# Minibinder mutations against a YpoC-like protein

The starting design is a 90-residue minibinder that lays helices 1 and 4 against a YpoC-like domain-containing protein from Bacillaceae.

Target: MDNQLIIPFLEELELEGLNENVDQAISNLLSDWERIKVELEGLYRNRDQKSTLQGMKKGIGLFIQFLYWSNDRQINSKEPILINHLVITPVNLDERLAYILSRPNLFHSYRQLSELMTEQAKQYAKKNIVKKRLNQKG

Starting design: SFNLDDAVLEVKGYLYIVNPDDPFVQEKVKELKELISKAKNAKDAEEKIEAAREIIEVLKEMAEAGAGEPFDIDYAIDDLEEAIEEEENN

Folding the sequences together gives this model.
Amino acid sequence: MDNQLIIPFLEELELEGLNENVDQAISNLLSDWERIKVELEGLYRNRDQKSTLQGMKKGIGLFIQFLYWSNDRQINSKEPILINHLVITPVNLDERLAYILSRPNLFHSYRQLSELMTEQAKQYAKKNIVKKRLNQKG
Amino acid sequence: SFNLDDAVLEVKGYLYIVNPDDPFVQEKVKELKELISKAKNAKDAEEKIEAAREIIEVLKEMAEAGAGEPFDIDYAIDDLEEAIEEEENN
């Protein structure tokens, strides 16, 4: 049985098909996340949790997009989001993402999302080192 | 709105980011997991509030021992205290 990810606000996530080089798209995505992260950090530091929901939804969308692109997949808006076939993912992704999706504006949902982004970036970087070596071996 | 269930859920989230190489922290995480389960399975508001107060005491012990990031622990404690006050005043 496929492990379909249930996202109650899926249509609010601005998920995109790939329209450029995937490495450039991921670089742009991570730059967007850093901007959103700075904004969210400030809001949580000021205990303004009520104002974080839209930023958290955007960040969740960026993370789901990053998961797919870093696994050489494209999101199709007419299909469910499935994470069980992705090869490079953070440890315990299912449980950690389910926590975030249950209450996106919680402070620890933000902390967990930030950790997931960092972990996926490390996996993506490791994949690029291996990919570069294989492409250059011939 | 933010309620006691949300405050307990914040504590559960805190456990995902505490990485216990320290035996003291390991023991407190075990205690917190049991208390979170007690709060989740509480039959009424009074049992849930009691479990939440026990959670606060464990978190305060962790803060006094310097475990984890102070802001993360204080955030969870503040959420619980506010939620308990709202439950008792309504």
């Amino acid at each position: 049985m496929d492990n379909q990810l249930i996202i109650p606000f899926l249509e609010e996530l601005e998920l995109e098909g790939l329209n450029e080089n995937v490495d450039q798209a991921i670089s742009n995505l991570l730059s967007d996340w850093e901007r959103i992260k700075v904004e969210l950090e400030g809001l949580y530091r000021n205990r303004d949790q009520k104002s974080t929901l839209q930023g958290m939804k955007k960040g969740i969308g960026l993370f789901i997009q990053f998961l797919y692109w870093s696994n050489d997949r494209q999101i199709n808006s007419k299909e469910p989001i499935l994470i069980n076939h992705l090869v490079i993912t953070p440890v315990n992704l299912d449980e950690r993402l389910a926590y975030i999706l249950s209450r996106p504006n919680l402070f620890h949902s933000y902390r967990q999302l930030s950790e997931l982004m960092t972990e996926q970036a490390k996996q993506y970087a490791k994949k690029n080192i291996v990919k570069k070596r294989l492409n250059q071996k011939g | 709105s933010f309620n006691l269930d949300d405050a307990v859920l914040e504590v559960k989230g805190y456990l995902y980011i505490v990485n216990p190489d320290d035996p003291f922290v390991q023991e407190k995480v075990k205690e917190l997991k049991e208390l979170i389960s007690k709060a989740k399975n509480a039959k009424d508001a009074e049992e849930k509030i009691e479990a939440a107060r026990e959670i606060i005491e464990v978190l305060k012990e962790m803060a006094e021992a310097g475990a984890g990031e102070p802001f993360d622990i204080d955030y969870a404690i503040d959420d619980l205290e506010e939620a308990i006050e709202e439950e008792e005043n309504n």

Helix 1 runs along the target's Glu95, Tyr99, Arg103, Leu106 and His108. Helix 4 covers target Phe107 and reaches Arg47, Gln49 and Arg111. All structures and outcomes here are computed, and none is backed by experiment. Each round mutates the working design, the best so far, and is compared with it. Mutated positions always belong to the binder.

## Round 1: p.Asp6Glu, p.Leu9Arg

This pair on helix 1 is predicted to be harmful. Asp6 forms a salt bridge with target Arg103, and Leu9 rests on target Tyr99, Arg103 and Leu106. The variant has no reliable placement. Arginine may bring unwelcome positive charge beside Arg103, but the mutations are not tested separately.

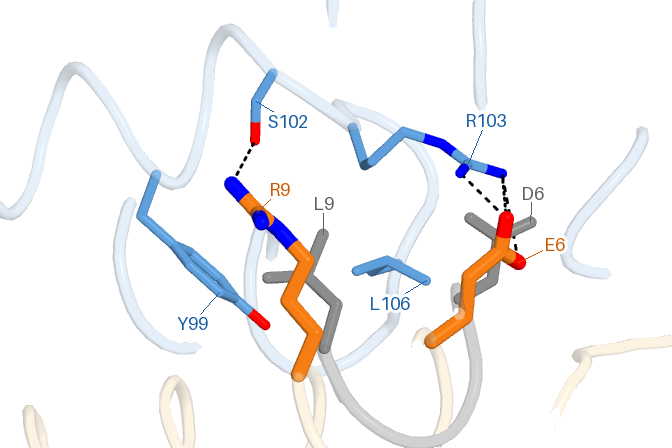
The p.Leu9Arg and p.Asp6Glu sites near target Tyr99, Arg103 and Leu106, with old side chains gray, new ones orange and target residues blue. Each close-up shows one of several predicted models, with close polar atoms joined by dashes; the text follows the consensus of the predictions, so the two can differ.

## Round 2: p.Tyr16Val, p.Asp72Ala, p.Tyr75Phe

Together, these are predicted to be very harmful. They remove the groups that link Tyr16 to target Glu95, Asp72 to target Arg111, and Tyr75 to target Gln49. Losing polar contacts on both helices may explain why no dependable binding mode emerges.

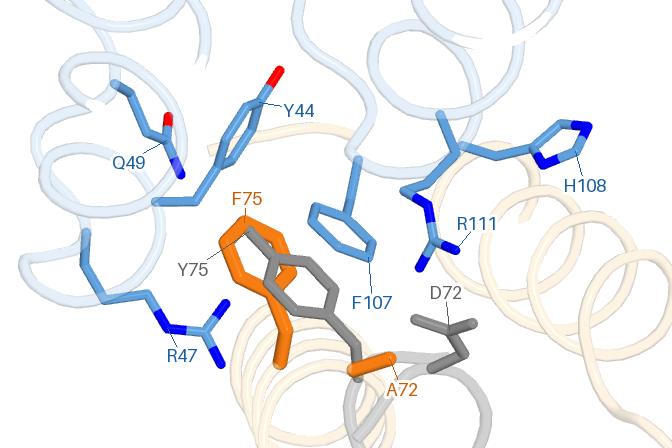
Mutations p.Tyr75Phe and p.Asp72Ala beside target Gln49, Phe107 and Arg111.

## Round 3: p.Asp6Ala, p.Glu10Gln, p.Asp72Ser

The prediction for this trio is harmful. Glu10 hydrogen-bonds to target His108 and the nearby backbone, while both aspartates pair with target arginines. The variant's position is uncertain, plausibly because neutral replacements cannot form those salt bridges.

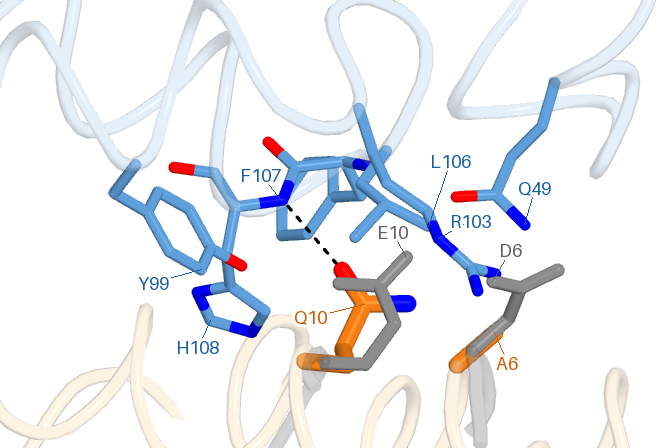
Mutations p.Glu10Gln and p.Asp6Ala near target Arg103, Phe107 and His108.

## Round 4: p.Tyr16Leu, p.Glu47Ala

These mutations are predicted to be helpful, and both enter the working design. Leu16 gives up the tyrosine's hydrogen bond to target Glu95 but still lies against Glu95 and Tyr99, suggesting that nonpolar packing suffices here. Binder Ile17 gains contact with target Gln112, while binder Gly13 loses its backbone hydrogen bond to Tyr99. Binder position 47, on helix 3, makes no lasting target contact before or after, though an indirect contribution is possible.

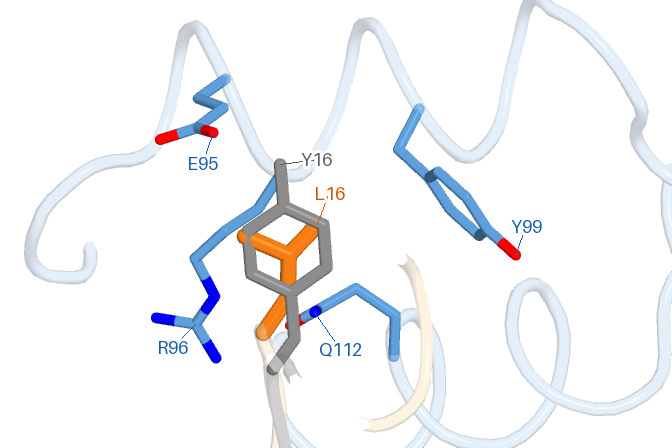
Mutation p.Tyr16Leu beside target Glu95, Tyr99 and Gln112.

## Round 5: p.Glu10Leu, p.Tyr14Trp, p.Leu16Ala

This combination is predicted to be strongly harmful, and it cannot be placed with confidence. Glu10 and Tyr14 both meet target His108, where leucine and the larger tryptophan may fit poorly. Alanine probably also covers less of target Tyr99 than Leu16 does.

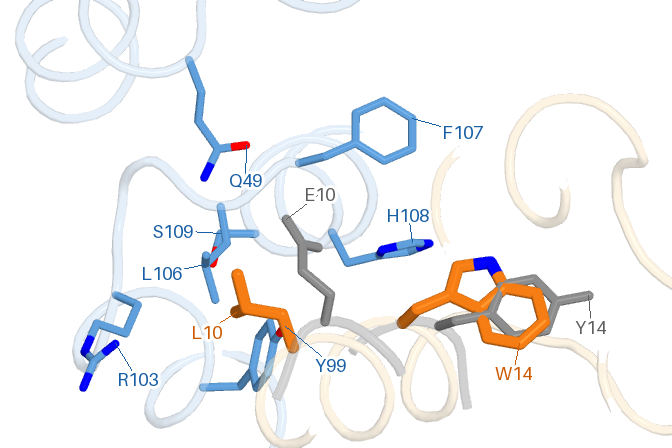
Mutations p.Glu10Leu and p.Tyr14Trp, overlaid on the working design's pose near target Leu106, Phe107 and His108.

## Round 6: p.Asp6Glu, p.Ala76Arg

A very harmful effect is predicted, with no trustworthy pose. Glutamate keeps the charge that Asp6 offers target Arg103 but lengthens its reach. Ala76, on helix 4, only grazes target His108, so arginine may lack room there. Either could be responsible.

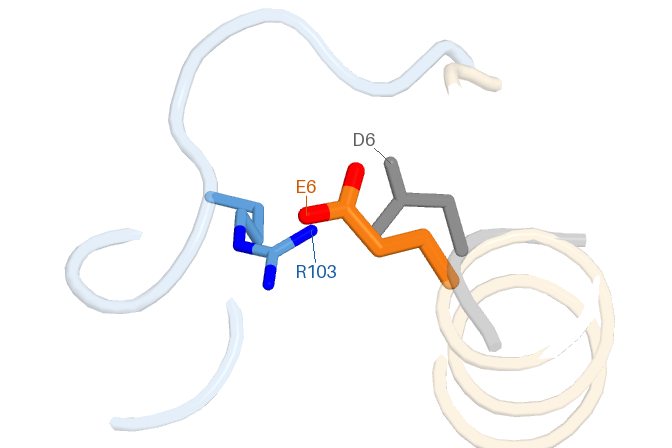
Mutation p.Asp6Glu, overlaid on the working design's pose beside target Arg103.

## Round 7: p.Tyr14Phe, p.Ile17Leu

The pair is predicted to be helpful and is carried forward. Phe14 stays against target His108 without the hydroxyl. Leu17 keeps the isoleucine's contacts with target Arg111 and Gln112 and also reaches His108. Binder Glu10 now packs against His108, binder Asp72 gains a backbone hydrogen bond to it, and Gly13 regains its bond to target Tyr99, although binder Phe71 leaves target Arg45. A closer fit around the histidine may explain the gain.

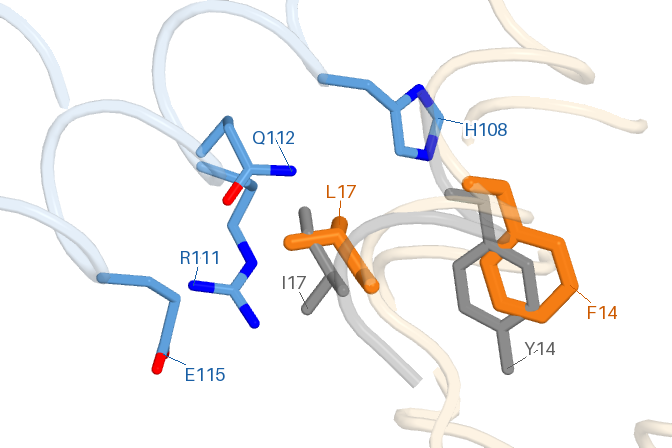
Mutations p.Ile17Leu and p.Tyr14Phe beside target His108, Arg111 and Gln112.

## Round 8: p.Glu10Trp, p.Leu16Ser, p.Asp74Tyr

These three are predicted to be severely harmful, leaving the binding mode unresolved. Tryptophan may crowd the space Glu10 occupies against target Leu106, Phe107 and His108, and serine removes the nonpolar bulk facing target Tyr99. Asp74 only brushes target Arg47, so its role is unclear.

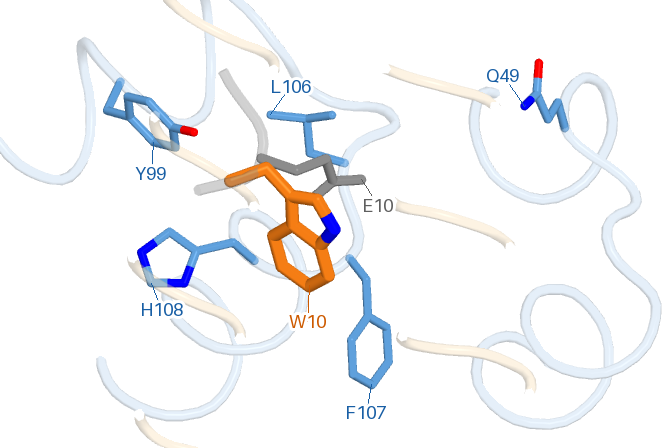
Mutation p.Glu10Trp near target Leu106, Phe107 and His108.

## Round 9: p.Gly13Ser

On its own, this mutation is predicted to be very harmful. Gly13 makes a backbone hydrogen bond to target Tyr99, whereas the serine variant finds no convincing pose. Helix 1 probably passes too close to the target here to accommodate even a small side chain.

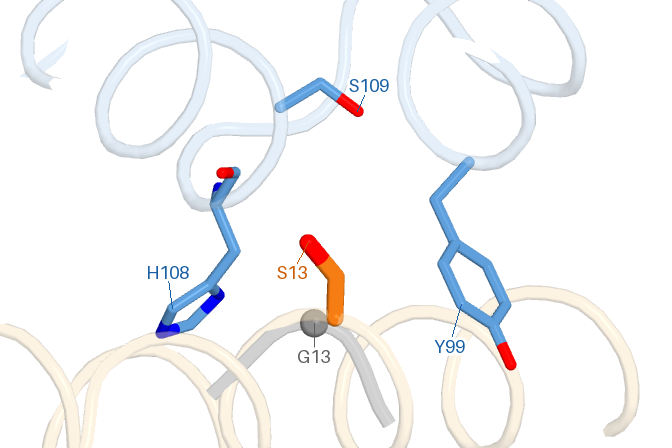
Mutation p.Gly13Ser near target Tyr99, His108 and Ser109.

## Round 10: p.Phe2Ile

Isoleucine here is predicted to be helpful and joins the working design. Phe2, in the N-terminal loop, skims target Gln49 and Leu106, while Ile2 skims only Leu106. Such faint contacts do not explain the improvement.

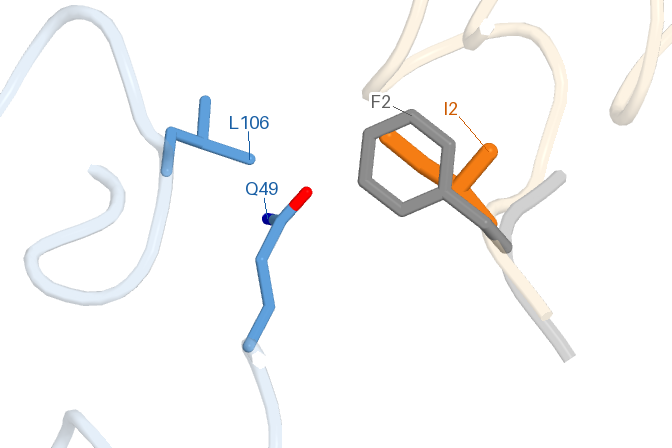
Mutation p.Phe2Ile near target Gln49 and Leu106.

## Round 11: p.Leu9His, p.Tyr75Ser

The predicted effect is strongly harmful. His9 keeps the leucine's contacts and adds a hydrogen bond to target Ser102. Ser75 retains target Phe107 but loses the tyrosine's contacts with Tyr44, Arg47 and Gln49. Target Arg47 also switches its salt bridge from binder Asp78 to Glu82. Lost ring coverage is a plausible cause, though a polar histidine may also suit its site poorly.

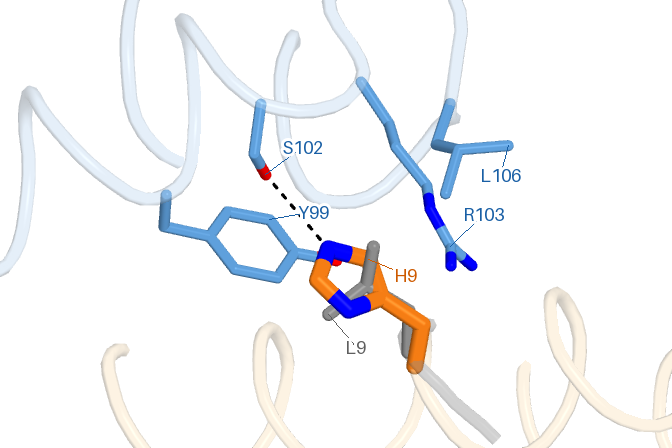
Mutation p.Leu9His among target Tyr99, Ser102, Arg103 and Leu106.

## Round 12: p.Asp79Tyr

This helix 4 mutation is predicted to be harmful. Asp79 lightly touches target Arg47 and Gln49, and Tyr79 only grazes Gln49. Neighboring binder Tyr75 stops packing against target Tyr44 and Gln49, suggesting that the two rings compete for space.

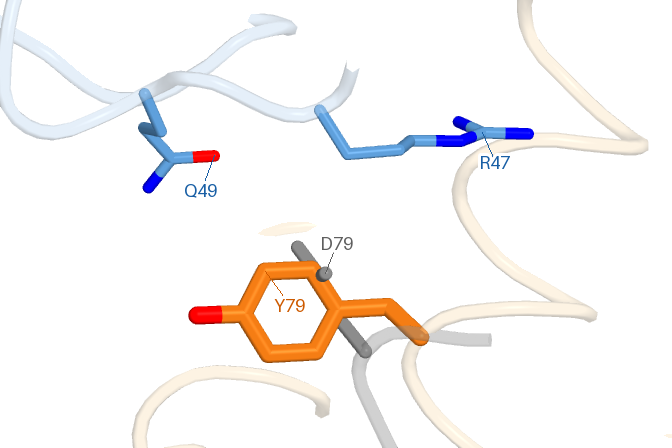
Mutation p.Asp79Tyr near target Arg47 and Gln49.

## Round 13: p.Phe14Leu, p.Tyr75Gln, p.Asp79Tyr

This set is predicted to be harmless, but brings no gain and is not kept. Leu14 still meets target His108, and Gln75 retains only target Phe107. Tyr79 now lies against target Arg47, Gln49 and Phe107 and hydrogen-bonds to Gln49, while binder Glu82 pairs with Arg47. Tyr79 appears to take over much of Tyr75's role, so one ring may be what this patch needs.

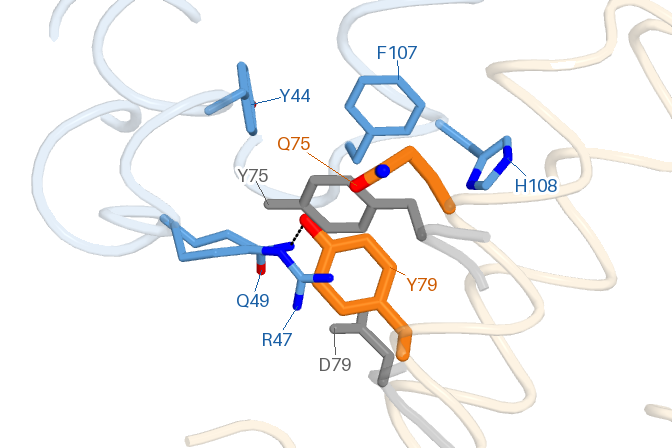
Mutations p.Tyr75Gln and p.Asp79Tyr beside target Arg47, Gln49 and Phe107.

## Round 14: p.Asp6Phe, p.Asp72Ser, p.Tyr75Arg

The trio is predicted to be highly harmful, and its placement is unreliable. It removes the acids paired with target Arg103 and Arg111 and swaps the Tyr75 ring for a positive charge near target Arg47. This likely suits the arginine-rich surface badly.

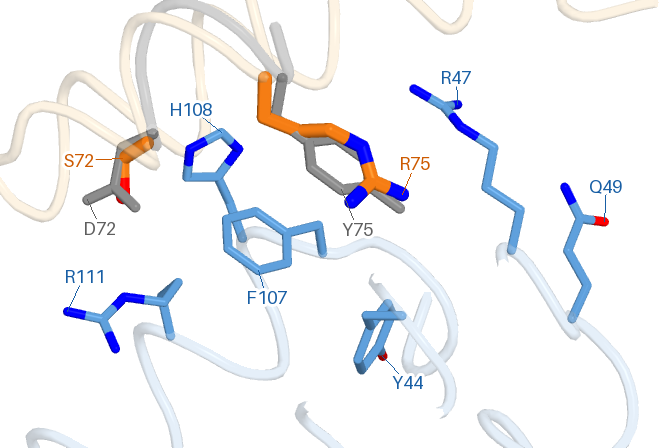
Mutations p.Tyr75Arg and p.Asp72Ser near target Arg47, Phe107 and Arg111.

## Round 15: p.Glu10Gly, p.Glu69Leu, p.Asp74Glu

These mutations are predicted to be helpful, and all are kept. Of the glutamate's many contacts, Gly10 retains only the backbone hydrogen bond to target His108. Loop position 69 still just grazes target Arg111, and position 74 loses its faint touch on target Arg47. Binder Glu82 gains a salt bridge with Arg47, but Phe14 leaves His108 and Tyr75 loses its hydrogen bond to target Gln49. The contacts do not clearly explain the gain, though the Glu10 side chain appears dispensable.

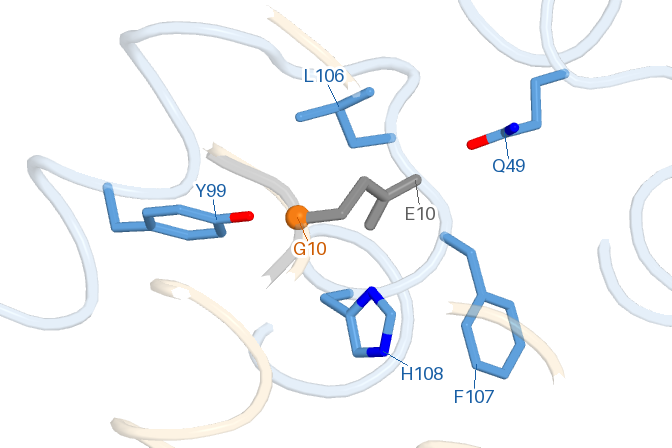
Mutation p.Glu10Gly near target Leu106, Phe107 and His108.

## Round 16: p.Leu9Ile, p.Asp72Pro

This pair is predicted to be very harmful, with no credible pose. Isoleucine branches closer to the backbone and may fit against target Tyr99 and Leu106 less well than Leu9. Proline removes Asp72's salt bridge with target Arg111 and may disturb the backbone that bonds to target His108.

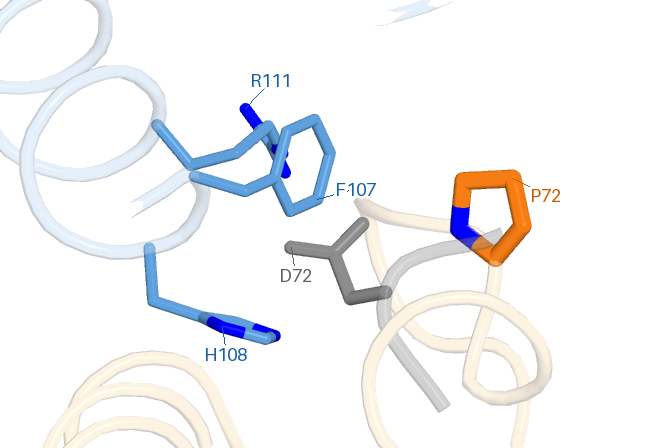
Mutation p.Asp72Pro, overlaid on the working design's pose near target Phe107, His108 and Arg111.

## The final design

The round 15 design is the best overall, with a confidently modelled interface that is predicted to be far better than the starting one. It carries p.Phe2Ile, p.Glu10Gly, p.Tyr14Phe, p.Tyr16Leu, p.Ile17Leu, p.Glu47Ala, p.Glu69Leu and p.Asp74Glu.

Final design: SINLDDAVLGVKGFLLLVNPDDPFVQEKVKELKELISKAKNAKDAEAKIEAAREIIEVLKEMAEAGAGLPFDIEYAIDDLEEAIEEEENN

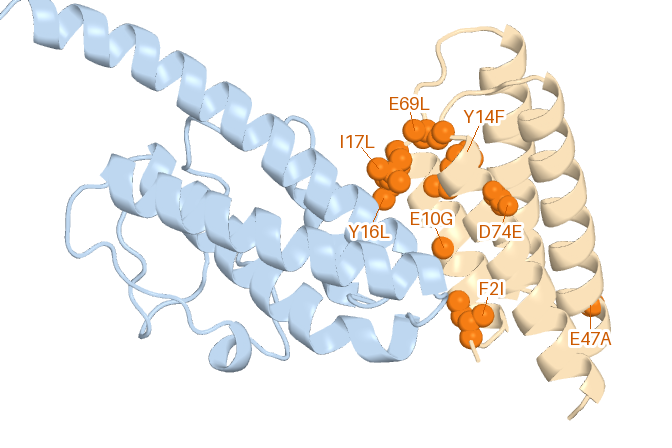
The final complex, with the target pale blue, the binder pale orange and side chains that differ from the start as orange spheres.

## What this target wants

The predictions favor acidic binder residues facing the target's arginines: Asp6 at Arg103, Asp72 at Arg111, and Asp79 and Glu82 at Arg47. Along helix 1 they favor nonpolar packing, with Leu9 and Leu16 flanking target Tyr99 and Leu17 against target Arg111 and Gln112. Binder position 13 appears to need glycine, and glycine also serves at position 10, whose backbone bonds to target His108. On helix 4, the predictions favor one aromatic ring, such as Tyr75, over target Arg47, Gln49 and Phe107.

They disfavor serine at position 13 and a second tyrosine at 79 beside Tyr75. With less certainty, since the evidence comes from combined mutations, they also argue against replacing Asp6, Leu9 or Asp72, shrinking Leu16, or placing positive charge near the target's arginines.